# A nanobody against a DUF4258 protein

A tyrosine stands out from a helix of the target, a DUF4258 domain-containing protein from Sphingomonadaceae, offering an aromatic ring, a hydroxyl group and its backbone to a partner. Nearby lie phenylalanines and aspartates, so the site mixes oily and acidic surfaces. Our binder is a nanobody.

Target sequence: MIGTHYAVNAPMTNHALCRQQQRSIPQAVIDALLDFGERRPAGDGAESVYFTKRTWRRFASYVGVAVKGFERYRSCYVIEARDGTIVTAAFRH

Starting nanobody: QVQLQESGGGLVQAGGSLRLSCAASGSISSITSMGWYRQAPGKEREFVAAIFSYRSTFYADSVKGRFTISRDNAKNTVYLQMNSLKPEDTAVYYCAVLRLSSSFQHYWGQGTQVTVSS

Co-folded model of the target and the binder:
């Protein structure tokens, strides 16, 4: 059923939205990071959320061939503030 | 510790529609991704669709445009609306959920049969 589609992208600051758009990071990558990613403290209650080899493999195994074309985003990360707001979305080195 | 209850499978003519449901119960407080897989006789189980906590969706190419996944987080229920069904969609459909925990947990339903006659 195509019911009411909640507008449910993770909350993001205007800065993070601008960076996501500038870097062409799909929203699906942000959401996959939030569901599968490894988390590390980043100060002031914020967390850095990123893929490791293991967490990427879990994500890729879960969605199967639908991950095709997403491999370049393996180096993406987000910074999630204490209140759950995404304040950064970017690529790692 | 998660129980999955699937419903909505059945027999339908080609071109028809079905809506699958899967309700999760038990230790559900940290369910994240929910989705559907299918397995036809003699074939490997294949991914159909998933919907993540923040509602991004993924679809297998073979169902994109015909199937729609959605979820109701208040009921911990995932749905699959299947339109324009084809005989090749015939399979057992399995609900799948992920639960966030220290040991990353993946739960499967018992499966529900979908049969599409020509």
């Amino acid at each position: 059923m195509i019911g009411t589609h909640y507008a449910v992208n993770a909350p993001m600051t205007n800065h993070a939205l601008c960076r996501q758009q500038q870097r062409s990071i799909p929203q699906a990558v942000i959401d996959a990071l939030l569901d599968f990613g490894e988390r590390r403290p980043a100060g002031d209650g914020a967390e850095s959320v990123y893929f490791t080899k293991r967490t990427w493999r879990r994500f890729a195994s879960y969605v199967g061939v639908a991950v095709k074309g997403f491999e370049r985003y393996r180096s993406c990360y987000v910074i999630e503030a204490r209140d759950g707001t995404i304040v950064t979305a970017a690529f790692r080195h | 510790q998660v129980q999955l209850q699937e419903s909505g499978g059945g027999l339908v003519q080609a071109g028809g529609s079905l809506r699958l449901s899967c309700a999760a119960s038990g230790s559900i407080s940290s369910i994240t991704s929910m989705g559907w897989y299918r397995q036809a006789p003699g074939k490997e189980r294949e991914f159909v669709a998933a919907i993540f906590s923040y509602r991004s969706t993924f679809y297998a190419d073979s169902v994109k445009g015909r199937f729609t996944i959605s979820r109701d987080n208040a009921k911990n229920t995932v749905y699959l609306q299947m339109n324009s069904l084809k005989p090749e969609d015939t399979a057992v459909y399995y609900c799948a959920v992920l639960r966030l925990s220290s040991s990353f947990q993946h739960y499967w339903g018992q499966g529900t049969q979908v049969t599409v006659s020509s």

All structures and binding effects here come from calculation, and only experiments could confirm them. Residues are numbered sequentially along each chain, without an antibody numbering scheme. Each step mutates the working design, the best nanobody so far, and is judged against it.

## Step 1: R55V

Arg55, in the nanobody's CDR2 loop, rests against the target's Tyr6. With valine there, the design is predicted to bind more weakly, and its position on the target becomes uncertain. Valine may be too short to reach the ring.

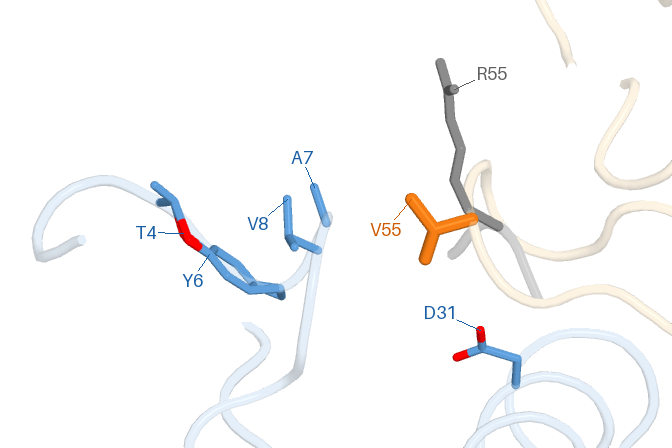
R55V near the target's Tyr6, with the old side chain gray, the new one orange and target residues blue. Only one of the repeated predictions is pictured each time, with dashes for its possible hydrogen bonds; a bond that most other predictions lack is treated as absent in the text.

## Step 2: Y54T

Next door in CDR2, Tyr54 touches the target's Asn9, Ala10 and Leu34. Threonine comes out behind in the prediction. No reliable binding geometry emerges, but a short side chain plausibly gives up this surface without reaching anything new.

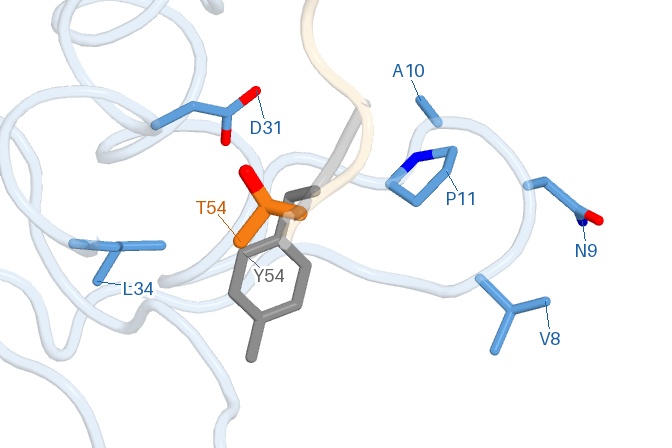
Y54T with the target's Asn9, Ala10 and Leu34.

## Step 3: S33L

Ser33 in CDR1 lies against the target's Tyr62 and hydrogen-bonds to it. The calculation disfavors leucine and cannot place the variant with confidence. Leucine is bulkier and has no hydroxyl, and either difference could matter.

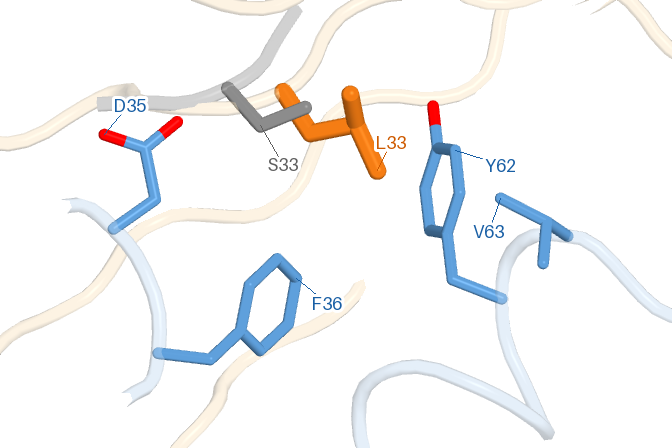
S33L beside the target's Asp35, Phe36 and Tyr62.

## Step 4: F52W/Y54M/R55K

Phe52 in CDR2 sits at the center of the interface, among the target's Asp31, Ala32, Asp35, Phe36, Phe59, Tyr62 and Val63. It changes along with Tyr54 and Arg55, which touch the Leu34 patch and Tyr6, respectively. This variant is predicted to bind far worse and has no dependable docking arrangement. Crowding by tryptophan is possible, though the mutations cannot be judged separately.

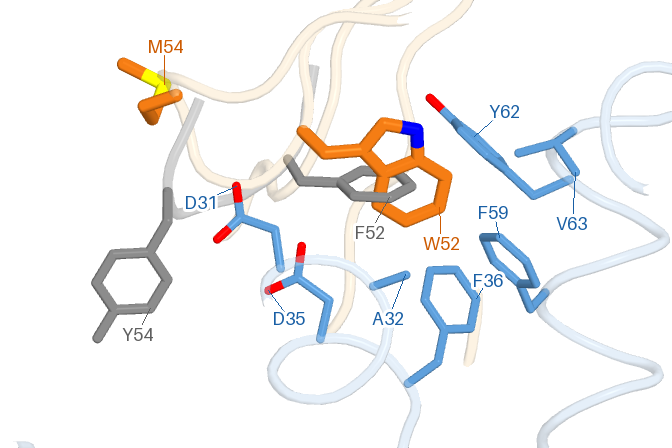
F52W and Y54M, with target residues including Asp35, Phe36 and Phe59.

## Step 5: T32V

Thr32 in CDR1 leans on the target's Asp35. Valine, nearly identical in shape, comes out far behind in the prediction. Its binding mode is unresolved, and the contacts do not explain so large an effect.

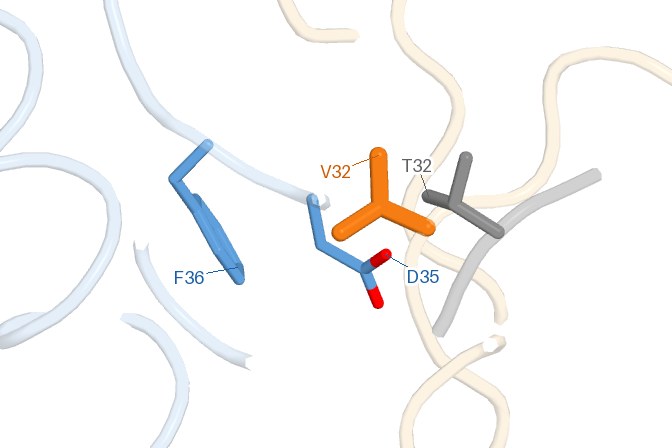
T32V laid onto the earlier design's pose, near the target's Asp35 and Phe36.

## Step 6: Y54I/L98I/F104E

Tyr54, beside the target's Leu34, now changes with two CDR3 residues: Leu98, which touches the target's Phe36 and Tyr62, and Phe104, which touches its Phe36 and Arg58. The calculation strongly disfavors the combination and yields no trustworthy complex. Glutamate might pair with Arg58, but it would be a poor neighbor for Phe36. Either isoleucine could also contribute.

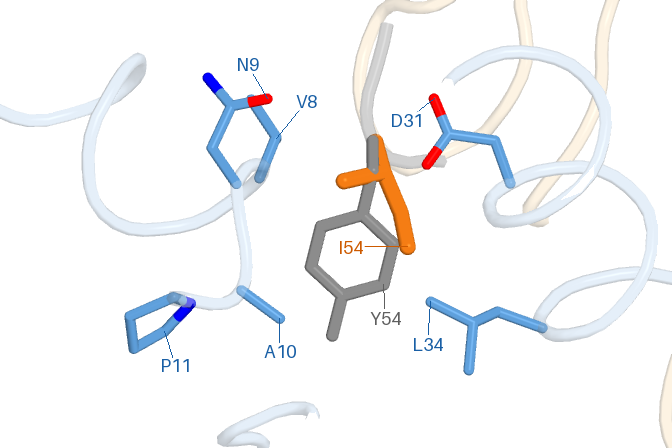
Y54I with the target's Asn9, Ala10 and Leu34.

## Step 7: F52R/Y59T/L98N

The nanobody's Phe52 and Leu98 both contact the target's Phe36 and Tyr62, while Tyr59 in CDR2 only grazes the target's Ala66. The triple mutant is predicted to bind far more weakly, with its placement in doubt. Putting charged and polar groups against an aromatic patch is a likely cost, although no single mutation can be blamed.

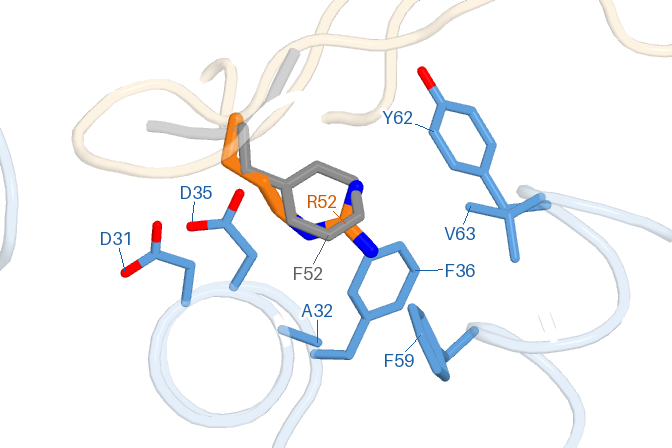
F52R laid onto the earlier design's pose, among the target's Asp35, Phe36, Phe59 and Tyr62.

## Step 8: Y54R

The nanobody's Tyr54 still lies against the target's Asn9, Ala10 and Leu34. With arginine in its place, the design is predicted to bind far more tightly, and it becomes the working design.

Arg54 keeps contact with Leu34, reaches the target's Ile86, forms a salt bridge with Glu80 and hydrogen-bonds to the backbone of Gly84. The nanobody shifts as a whole, and its Phe52 and Leu98 leave Tyr62. Arginine probably suits this spot because its long stem covers nonpolar side chains while its charged tip reaches polar partners. Threonine offered neither the length nor the charge.

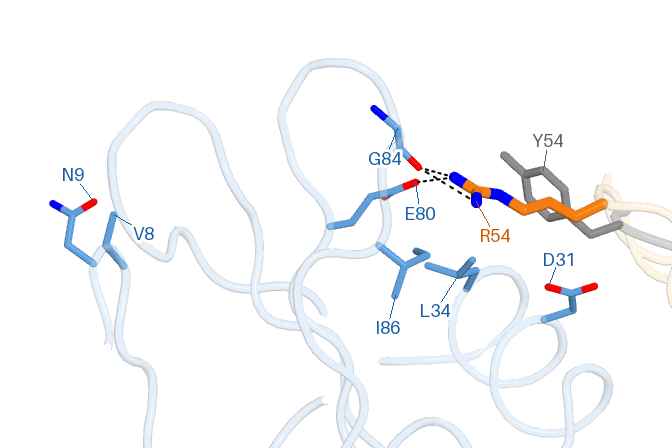
Y54R with the target's Leu34, Glu80, Gly84 and Ile86.

## Step 9: S33Y

In the shifted complex, the nanobody's Ser33 touches the target's Phe36 and Tyr62 and still hydrogen-bonds to the latter. Tyrosine is strongly disfavored by the calculation, which finds no convincing fit. Since tyrosine has a hydroxyl, this result and the leucine result together suggest limited room.

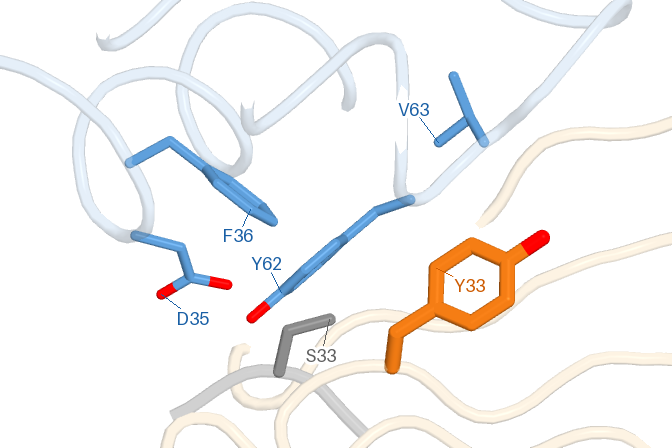
S33Y near the target's Phe36 and Tyr62.

## Step 10: F104Y

Phe104 in CDR3 lies against the target's Phe36 and Arg58. Tyrosine leaves predicted binding about the same, so the working design keeps phenylalanine. The ring touches the same residues, and the added hydroxyl finds no partner.

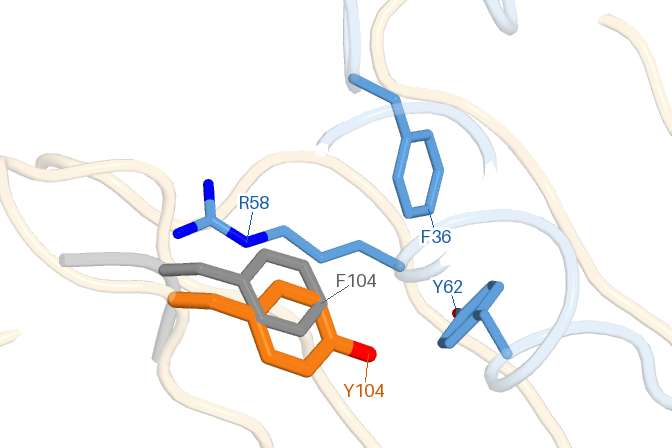
F104Y beside the target's Phe36 and Arg58.

## Step 11: F52H

The nanobody's Phe52 now nestles among the target's Ala28, Asp31, Ala32, Asp35, Phe36 and Phe59. Histidine is predicted to bind far worse, and no clear complex results. A smaller, more polar ring probably fills this largely nonpolar hollow poorly.

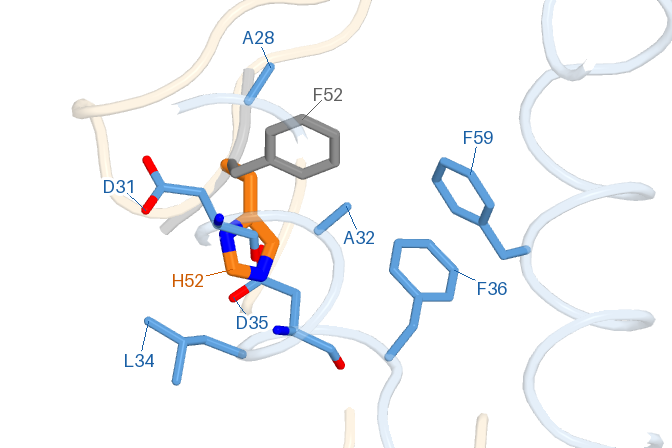
F52H laid onto the earlier design's pose, near the target's Ala32, Phe36 and Phe59.

## Step 12: S33T

Ser33, the CDR1 residue against the target's Phe36 and Tyr62, gains a methyl group. The variant comes out ahead in the prediction and is carried forward with Arg54.

Thr33 still touches both rings, but its hydrogen bonding moves from Tyr62 to the target's Asp35, through both side chain and backbone. Elsewhere, the nanobody's Ser56 gains contact with the target's Ala28, and its Ala96 makes a backbone hydrogen bond to Tyr62. Threonine seems to add a little packing while staying small and polar.

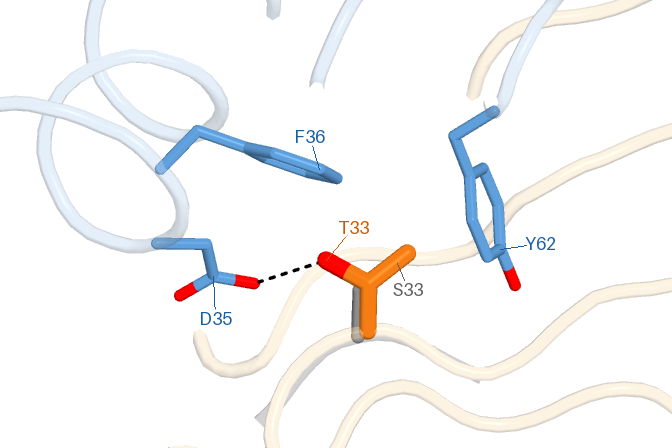
S33T with the target's Asp35, Phe36 and Tyr62.

## Step 13: F52W

Phe52 of the nanobody, in its hollow beside the target's Phe36 and Phe59, is now the only residue changed. Tryptophan is predicted to bind far more weakly.

The larger ring reaches Tyr62 and hydrogen-bonds to the backbone of the target's Ala28, but it loses Asp35. The nanobody's Thr32 also leaves Asp35, Thr33 loses its backbone bond there, and Ser56 leaves Ala28. The extra bulk appears to pry neighboring contacts apart, at a cost the new hydrogen bond does not repay.

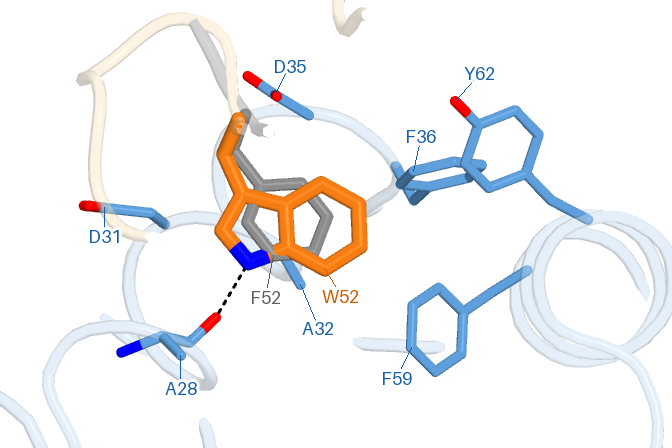
F52W among the target's Ala28, Asp35, Phe36, Phe59 and Tyr62.

## Step 14: T32S

Thr32 in CDR1 rests on the target's Asp35. Serine comes out about level in the prediction and is not adopted. It makes the same contact, so the methyl group seems dispensable.

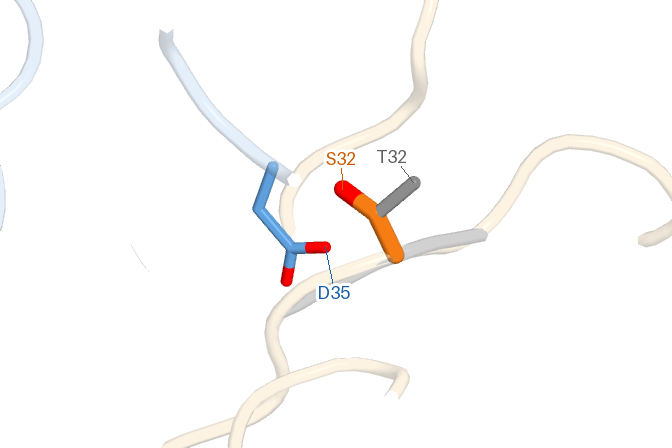
T32S beside the target's Asp35.

## Step 15: F52K/R54T/S56K

In CDR2, Phe52 fills the hollow, Arg54 pairs with the target's Glu80, and Ser56 hydrogen-bonds to the target's Asp31 while touching Gln27 and Ala28. Replacing all three puts the design far behind in the prediction, without a credible bound structure. Lysines might seem suited to an acidic helix, but these mutations together remove the central ring, the salt bridge partner and a bonding hydroxyl.

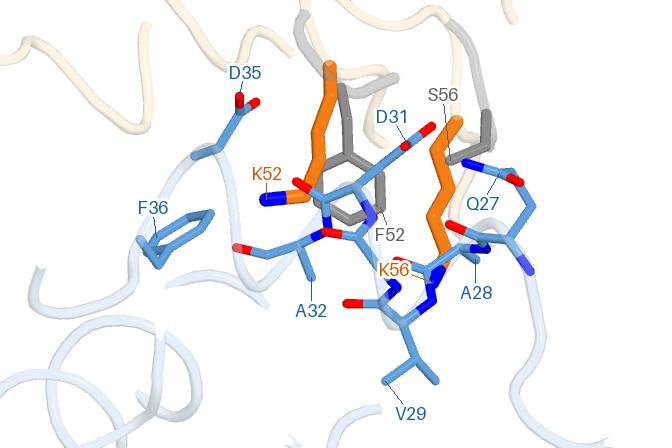
F52K and S56K laid onto the earlier design's pose, near the target's Ala28, Asp31 and Asp35.

## Step 16: F52Y/T57G/F104M

The nanobody's Phe52 lies against the target's Phe36 and Phe59, Thr57 in CDR2 brushes Ala28, and Phe104 now touches only Arg58. The calculation strongly disfavors this set and leaves the binding mode unsettled. A buried hydroxyl, a loop loosened by glycine or the lost CDR3 ring could each be responsible.

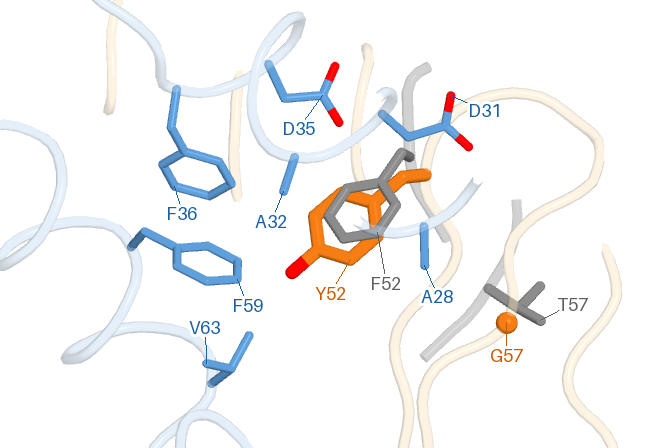
F52Y and T57G, with target residues including Ala28, Phe36 and Phe59.

## Step 17: T32L/F58V/F104Y

The nanobody's Thr32 touches the target's Asp35, and its Phe104 touches Arg58. Its Phe58, in CDR2, covers the target's Val63, Ala66 and Phe70. This variant is predicted to bind better, and all three mutations join the working design.

Leu32 stays against Asp35, so a hydroxyl is evidently not essential there, despite the earlier valine result. Val58 keeps only Phe70, which the nanobody's Phe52 now also reaches, while Ser56 leaves Gln27. Tyr104 lies on the target's Phe36 and Arg58 and hydrogen-bonds to the backbone of its Asp35, Phe36 and Gly37. The smaller Val58 may let the nanobody settle differently, but this step cannot apportion credit.

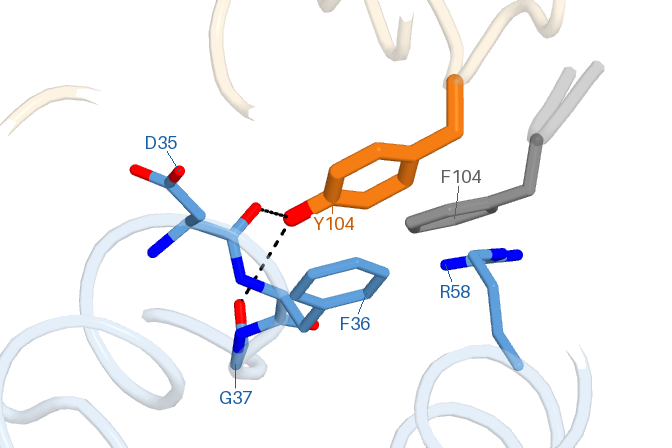
F104Y with the target's Asp35, Phe36, Gly37 and Arg58.

## Step 18: Y104F

This reversal removes the hydroxyl through which the nanobody's Tyr104 bonds to the target backbone around Phe36. Predicted binding is essentially unchanged, and tyrosine stays.

Phe104 keeps the contacts with the target's Phe36 and Arg58, while the hydrogen bonds disappear and Phe52 leaves Phe70. Those bonds therefore seem to add little, perhaps because they only replace bonds to water. The previous gain more likely comes from T32L, F58V or both.

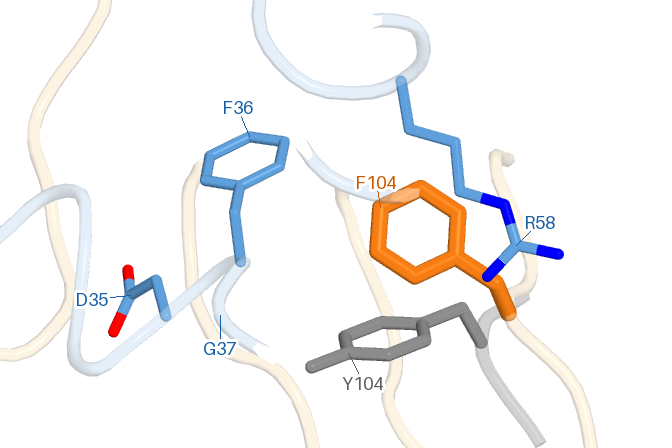
Y104F with the target's Asp35, Phe36, Gly37 and Arg58.

## The final design and the target's preferences

The best design is that of step 17, carrying T32L/S33T/Y54R/F58V/F104Y. It is predicted to bind far more tightly than the starting nanobody, and its modelled interface is confident.

Final nanobody: QVQLQESGGGLVQAGGSLRLSCAASGSISSILTMGWYRQAPGKEREFVAAIFSRRSTVYADSVKGRFTISRDNAKNTVYLQMNSLKPEDTAVYYCAVLRLSSSYQHYWGQGTQVTVSS

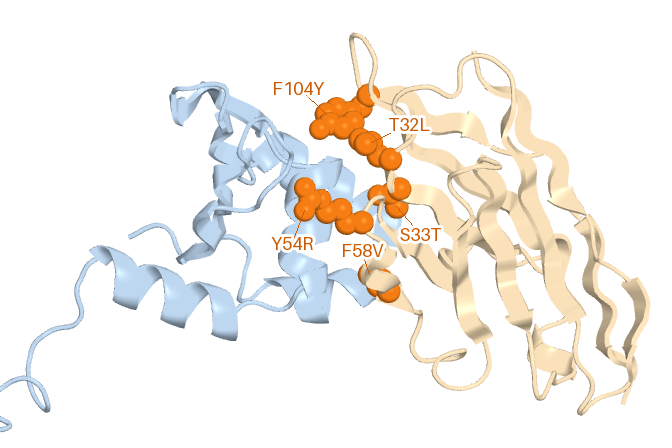
The final complex, with the target pale blue, the nanobody pale orange and side chains that differ from the start as orange spheres.

The predictions favor phenylalanine at nanobody position 52, in the hollow by the target's Ala32, Phe36 and Phe59, and arginine at 54, reaching across Leu34 and Ile86 to Glu80. They favor a small hydroxyl-bearing residue at 33, with threonine ahead of serine. At 104, phenylalanine and tyrosine serve about equally. Leu32 and Val58 are favored in combination, though their separate roles are unknown.

Other nanobody contacts persist in the models without being tested alone. Ser53 and Ser56 hydrogen-bond to the target's Asp35 and Asp31, respectively, and Leu98 touches Phe36. In the framework, Tyr37 holds the target's Tyr62, and Phe47 covers Val63 and Ala66.

The calculations argue against a larger or more polar ring at 52, bulk at 33 and a short side chain at 54. Valine at 32 or 55 is also disfavored, at least in the starting design.